Q: What is the target, and where does the binder sit on it?

A: It is a Serinicoccus protein containing a peptidase S24/S26A/S26B/S26C domain. The binder, a nanobody, is modelled against leucine-rich strands and a neighboring arginine-bearing loop. All structures and effects here come from prediction, not measurement.

Q: The target sequence is: MPRSRNTQRRLGLARVSGSSMSPTLEAGDTLVVLHGGRPRVGAVVVVRLPADAGGTARPVAVKRLASVRPDGALWVRSDGTGTDSRQLGHLAPGALVAVALLRLPRWRPMRPPRVLRRAAQP

The starting nanobody is: QVQLVESGGGLVQPGGSLRLSCVASGFTSDLYIINWFRQAPGKEREFVAGVLSVGGPTYYADSVKGRFTVSRDDAKNTVYLQMNSLKPEDTGVYYCKRDDFGGYEDLWGQGTQVTVSS

Folding the sequences together gives this model.
């Protein structure tokens, strides 16, 4: 019997990749996210997309939450180009990974944090 | 190798205070999240608080908001959890966990026991 799935809140970091949220977010932007959070409509969210044909790995994606059905299913949109609910339909309620709280500045540190220069390095 | 060490736990009366420390060694990144969790016997581990290593948002569980405060000493690579107005329901083993960009290793310390009892 599953227990306490809704209590795994934590802060985390996510890296934006691709252009699906451009110009709102650009590749390389760092987000502070809340796992286990409950987003409002209009929030930027991190979601698991369903597996595609061709066996592409389940990408964790950054999208805009456009609506939530009464059963919890999510309708998500790219702010830019990219796959979203217009192609995929509603996402299961469990597809929600995290809610974005803040974008860290890529351009603006007067004294840049060392980690931002290395965020893309393996 | 990155290691996390929690300390500062102990036995305290209701209404008392403790300050927990989370020390990270073996740094591989300057940007990370430290989350605090706690676990009472027979219960699942629950979130307490989280903080960004370089300053930024802090987030507290509703049950501790206003009573607990996270602070940092970046020179010592240490995050503190100041716990005030402690209650018996705060009893448990407290853990800090470092989170980097998603998909990184699950990094937990061994924990420090907090017991709030008359």

Numbering each chain sequentially, what touches what?

A: Target Arg10 forms a salt bridge with binder Asp99 and lies against the framework's Phe37 and Phe47. The binder's CDR loops cover hydrophobic residues, including target Leu11, Leu13, Val32, Leu102 and Leu104. Each candidate is compared with the parent, the best design so far, and replaces it only by ranking better.

Q: What does Tyr59→Ile + Phe101→Trp do to the binder?

A: CDR2's Tyr59 hydrogen-bonds to target Arg9 and touches Leu11 and Leu34, while CDR3's Phe101 covers target Leu13, Ala14, Arg15 and Thr30. The candidate ranks worse. Ile59 keeps the leucines but loses the hydrogen bond, Trp101 retains only target Arg15, and a shifted pose pairs binder Asp62 with target Arg9. Tryptophan may be too bulky, though its effect is not isolated.

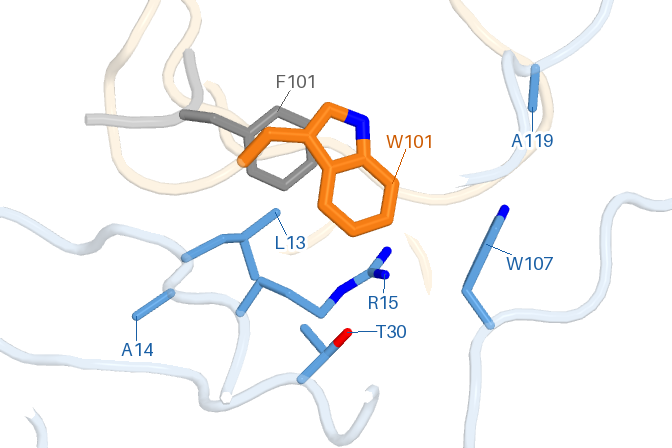
Phe101→Trp is shown with the old side chain gray, the new one orange, and target residues, including Leu13, Ala14, Arg15 and Thr30, blue. The close-ups each come from a single predicted structure, whose polar contacts are dashed; a bond that most other predictions lack is treated as absent in the text.

Q: And Asn35→Ile + Asp100→Ser?

A: CDR1's Asn35 rests against target Arg10 and hydrogen-bonds to the Leu11 backbone; binder Asp100 only grazes target Leu13. The predicted loss is large, and no reliable pose emerges. Isoleucine's side chain cannot make that hydrogen bond, which may contribute.

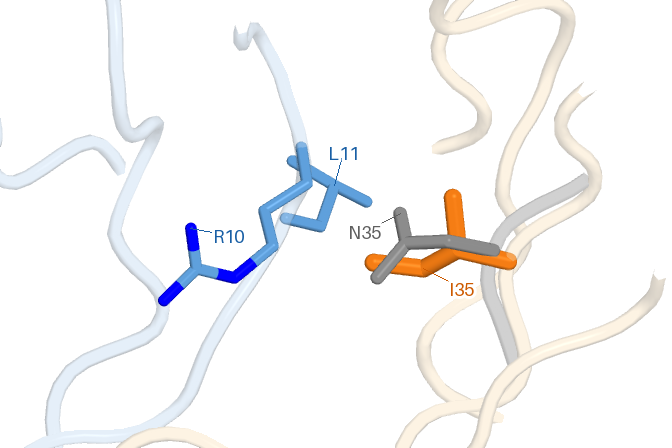
Asn35→Ile is overlaid on the parent's pose beside target Arg10 and Leu11.

Q: What about Tyr32→Gly + Asp99→Pro?

A: CDR1's Tyr32 brushes target Leu13, and Asp99 supplies the salt bridge to target Arg10. The calculation strongly disfavors this pair and cannot place the binder confidently. Losing the charge or disturbing either loop's backbone could be responsible.

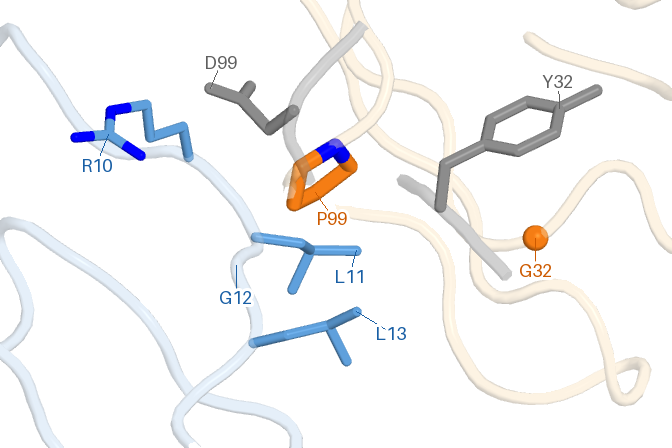
Tyr32→Gly + Asp99→Pro appears with target Arg10 through Leu13.

Q: How does Asp30→Tyr + Phe101→Leu fare?

A: CDR1's Asp30 has no consistent contact; Phe101 covers the patch around target Ala14. The pair is predicted to be neutral. The new leucine reaches target Leu13, Ala14 and Arg15 but not Thr30, suggesting that an aromatic ring is optional here.

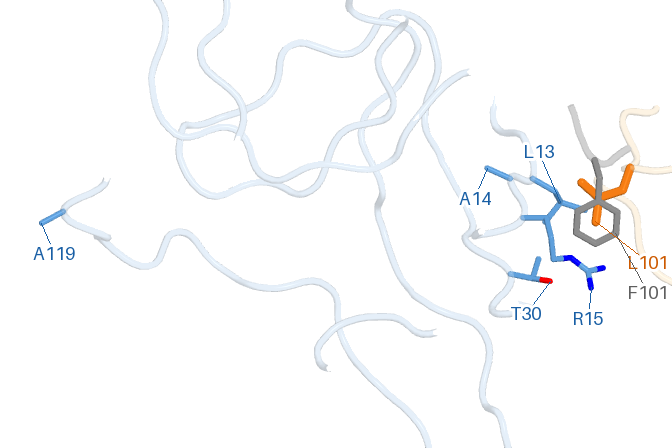
Phe101→Leu is drawn with target Leu13, Ala14, Arg15 and Thr30.

Q: What happens with Tyr59→Phe?

A: This removes the hydroxyl from the tyrosine that hydrogen-bonds to target Arg9. It ranks about the same. In a shifted pose, Phe59 meets target Leu11, Val32 and Leu101, and binder Arg45 gains a backbone hydrogen bond to target Gln8. The original hydrogen bond seems dispensable.

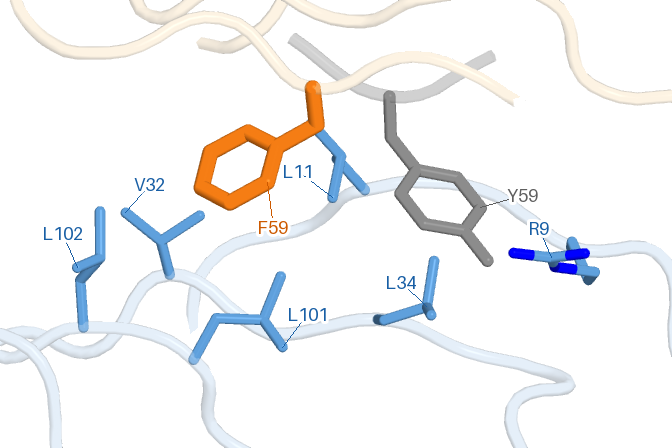
Tyr59→Phe is shown among target Arg9, Leu11, Val32, Leu34 and Leu101.

Q: And Tyr32→Pro + Leu52→Phe?

A: Tyr32 skims target Leu13, while CDR2's Leu52 nestles against target Val32 and Leu104. This ranks far worse, with no dependable pose. Proline may distort CDR1, or phenylalanine may crowd the hydrophobic patch.

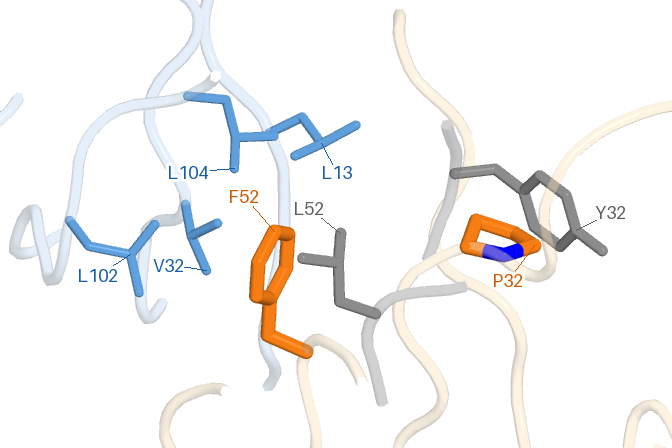
Tyr32→Pro + Leu52→Phe appears with target Leu13, Val32, Leu102 and Leu104.

Q: What about Val51→Arg + Gly103→Tyr?

A: CDR2's Val51 hardly reaches target Leu11, and CDR3's Gly103 has no stable contact. The pair is favored by the calculation and becomes the parent. Neither new residue adds contacts, but the pose shifts, and binder Asp99 now meets target Gly12 and hydrogen-bonds to the Leu13 backbone. The benefit may be indirect, and could come from either substitution.

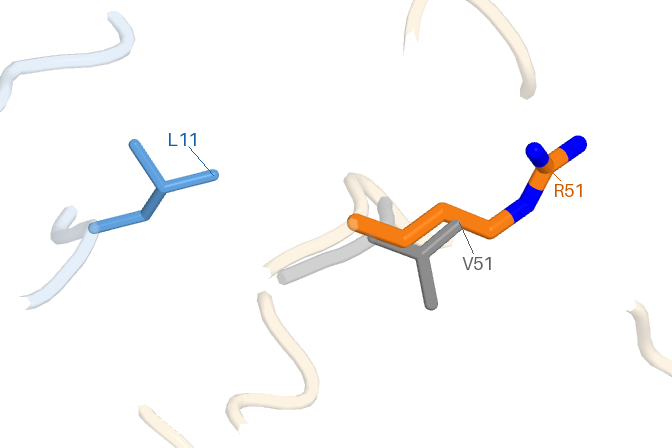
Val51→Arg is shown near target Leu11, with the old binder overlaid on the new pose.

Q: How about Val54→Ile + Tyr103→Arg?

A: Neither CDR2's Val54 nor CDR3's Tyr103 touches the target consistently. The result is a predicted gain, and both substitutions carry forward. Ile54 grazes target Leu104, binder Arg103 finds no steady partner, and binder Pro57 recovers its starting contact with target Leu102. CDR2 may sit better, but the contacts explain little.

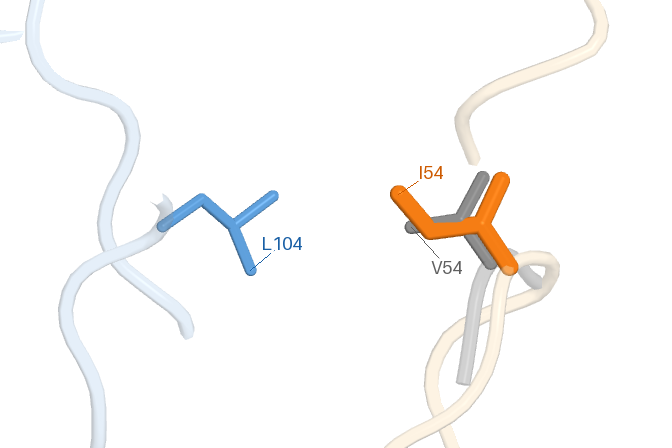
Val54→Ile is shown near target Leu104, with the old binder overlaid on the new pose.

Q: What does Ile33→Thr + Tyr59→Ile do?

A: CDR1's Ile33 lies along target Leu11, Gly12 and Leu13; Tyr59 now touches target Leu11 and Leu101. The ranking is essentially unchanged. Thr33 keeps the packing and adds a hydrogen bond to the target's Leu11 backbone, while Ile59 retains only target Leu101. Both may be tolerated, or their effects may cancel.

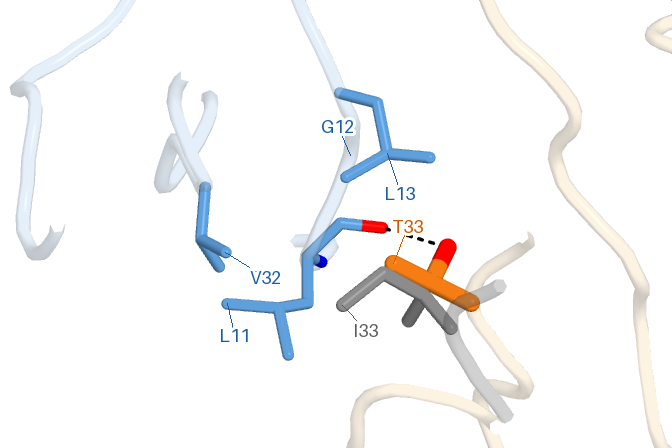
Ile33→Thr is drawn with target Leu11, Gly12, Leu13 and Val32.

Q: And Tyr32→Leu + Gly50→Ala?

A: Tyr32 and CDR2's Gly50 make glancing contact with target Leu13 and Leu11, respectively. The pair is predicted to diminish binding sharply, leaving the pose uncertain. Such light contacts do not explain this; either residue may support the nanobody's own shape.

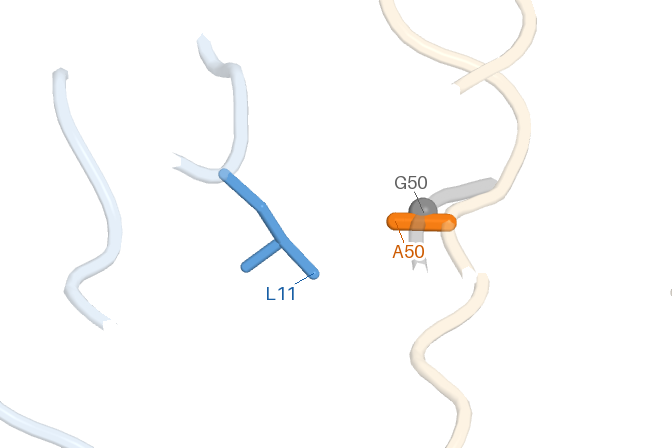
Gly50→Ala is overlaid on the parent's pose beside target Leu11.

Q: What about Tyr32→Asp + Asp99→Gly?

A: Tyr32 brushes target Leu13, while Asp99 pairs with target Arg10 and touches Gly12. The candidate ranks far worse. Asp32 has no lasting contact, and Gly99 merely skims target Leu11. The pose shifts: binder Phe37 and Arg45 leave target Gln8, while binder Glu44 and Glu46 reach target Thr7 and Asn6, respectively. The missing salt bridge probably contributes.

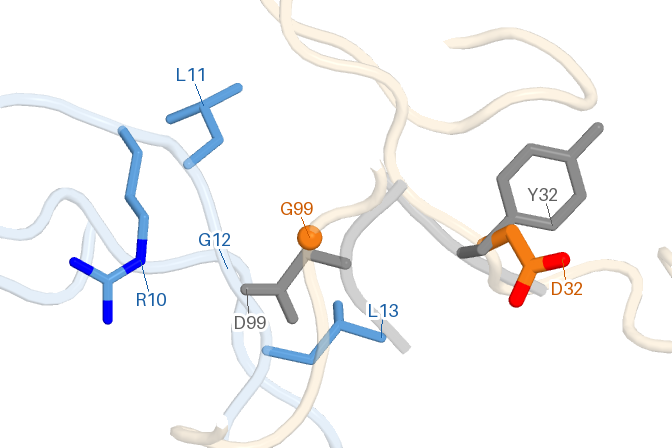
Tyr32→Asp + Asp99→Gly appears with target Arg10 through Leu13.

Q: How does Ile33→Val fare?

A: Ile33 lines the target strand from Leu11 to Leu13. Shortening it is predicted to be neutral. Valine covers the same residues, although binder Pro57 loses target Leu102. A smaller beta-branched side chain apparently suffices.

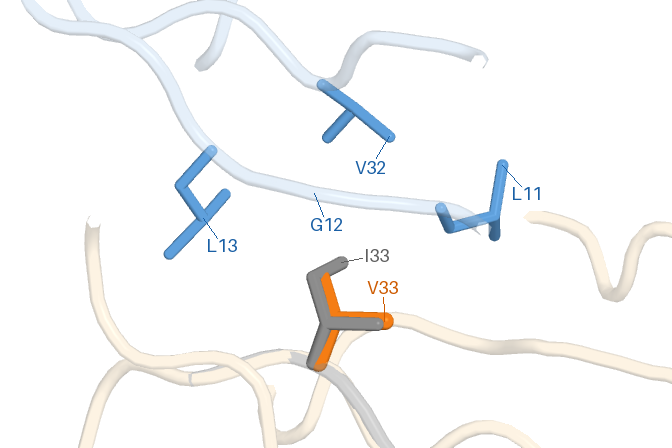
Ile33→Val is drawn with target Leu11, Gly12, Leu13 and Val32.

Q: And Leu31→Phe + Ile33→Leu?

A: CDR1's Leu31 leans on target Leu104, and Ile33 lines that same strand. This is a large predicted loss, without a trustworthy pose. Both positions stay hydrophobic, so added bulk or altered branching may be the cause.

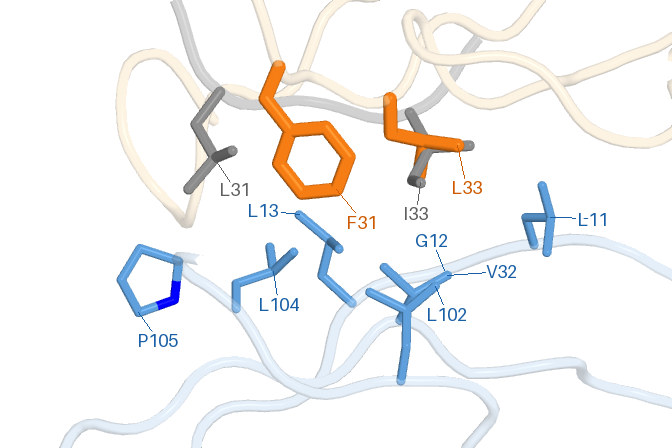
Leu31→Phe + Ile33→Leu appears with target Leu11, Gly12, Leu13 and Leu104.

Q: What happens with Pro57→Tyr?

A: CDR2's Pro57 touches target Leu102. The substitution is predicted to boost binding and joins the parent. Tyr57 spans target Val32, Leu101 and Leu102; binder Tyr59 regains target Leu34, while binder Leu31 loosens from target Leu104. The larger ring probably covers this hydrophobic surface more fully.

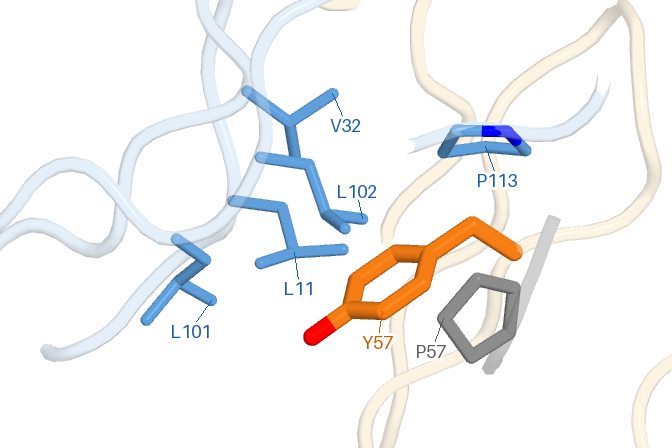
Pro57→Tyr is shown with target Val32, Leu101 and Leu102, the old binder overlaid on the new pose.

Q: How about Leu31→Phe + Gly50→Arg?

A: Leu31 now only grazes target Leu13, Thr30 and Leu104, and Gly50 skims target Leu11. The pair is strongly disfavored by the calculation, with no reliable placement. Either position may lack room for a larger side chain.

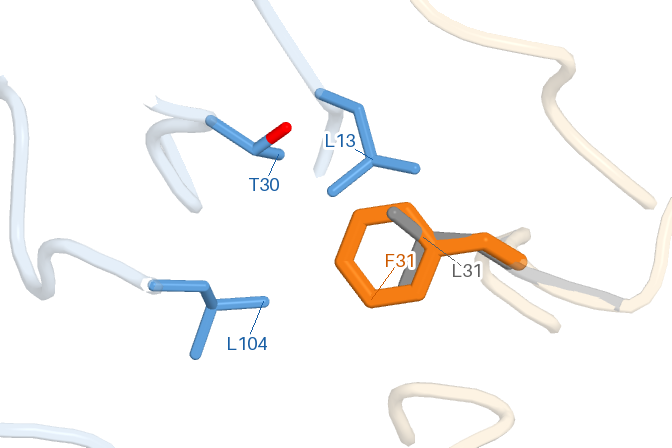
Leu31→Phe is overlaid on the parent's pose near target Leu13, Thr30 and Leu104.

Q: What does Asp99→Thr do?

A: Asp99 holds the salt bridge to target Arg10 and rests on Gly12. The substitution is predicted to be deleterious. Threonine loses both contacts and just brushes target Leu13. As a lone change, it supports the inference that negative charge matters here.

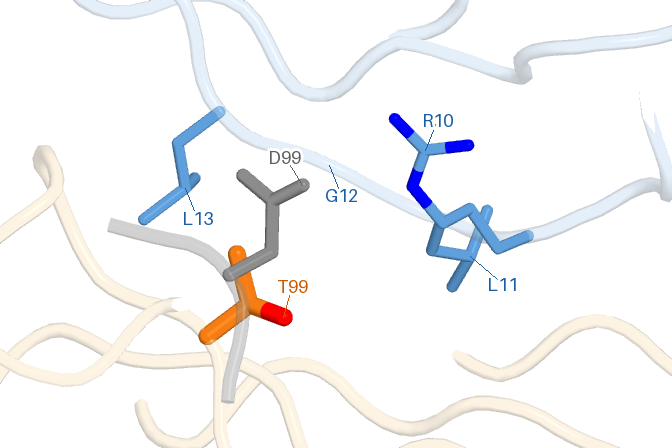
Asp99→Thr is drawn with target Arg10 through Leu13.

Q: And Asp99→Lys + Asp106→Gly?

A: Asp99 pairs with target Arg10, whereas CDR3's Asp106 has no regular target contact. The candidate ranks far worse. Lys99 only skims target Leu11 through Leu13. In the shifted pose, the framework trades target Gln8 for Thr7, and binder Tyr59 hydrogen-bonds to target Arg9. Repulsion between lysine and target Arg10 is plausible, though Gly106 may also contribute.

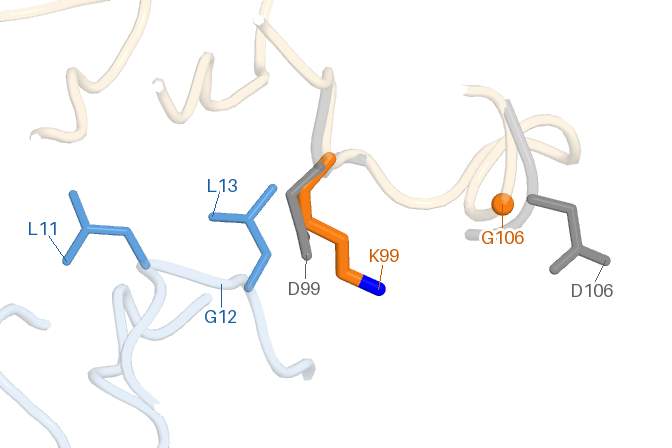
Asp99→Lys + Asp106→Gly appears with target Leu11 through Leu13, the old binder overlaid on the new pose.

Q: Which design ranks best overall?

A: The one carrying Val51→Arg + Val54→Ile + Pro57→Tyr + Gly103→Arg. It ranks far better than the start, with a confident predicted interface.

Its sequence is: QVQLVESGGGLVQPGGSLRLSCVASGFTSDLYIINWFRQAPGKEREFVAGRLSIGGYTYYADSVKGRFTVSRDDAKNTVYLQMNSLKPEDTGVYYCKRDDFGRYEDLWGQGTQVTVSS

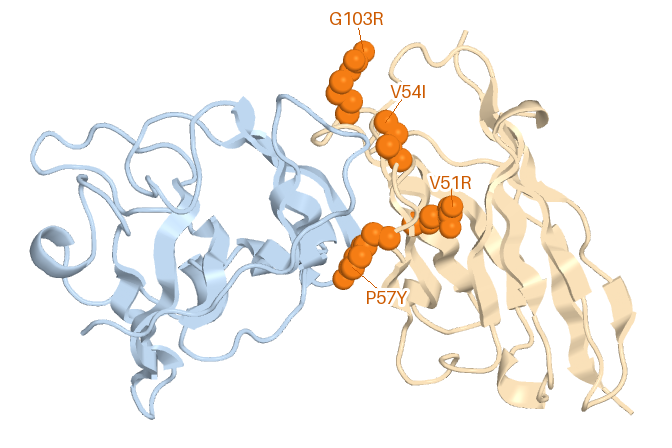
The final complex shows the target in pale blue, the binder in pale orange, and side chains differing from the start as orange spheres.

Q: What does this target want from a binder?

A: The predictions favor polar anchoring beside broad hydrophobic cover. Binder Asp99 pairs with target Arg10, binder Phe37 and Phe47 lie against that arginine, and binder Asn35 hydrogen-bonds to the target's Leu11 backbone. Binder Leu52, Tyr57 and Tyr59 cover the leucine-rich surface, with the ring at 57 the only gain traced to one substitution. Arg51, Ile54 and Arg103 come from favored pairs but make little or no direct contact.

Binder position 33 appears to suit beta-branched residues, 59 tolerates phenylalanine, and 101 appears to accept leucine. The predictions argue against removing or reversing the charge at 99. On evidence from paired substitutions only, they also disfavor replacing binder Tyr32 or Asn35, and adding bulk at 31, 50, 52 or 101.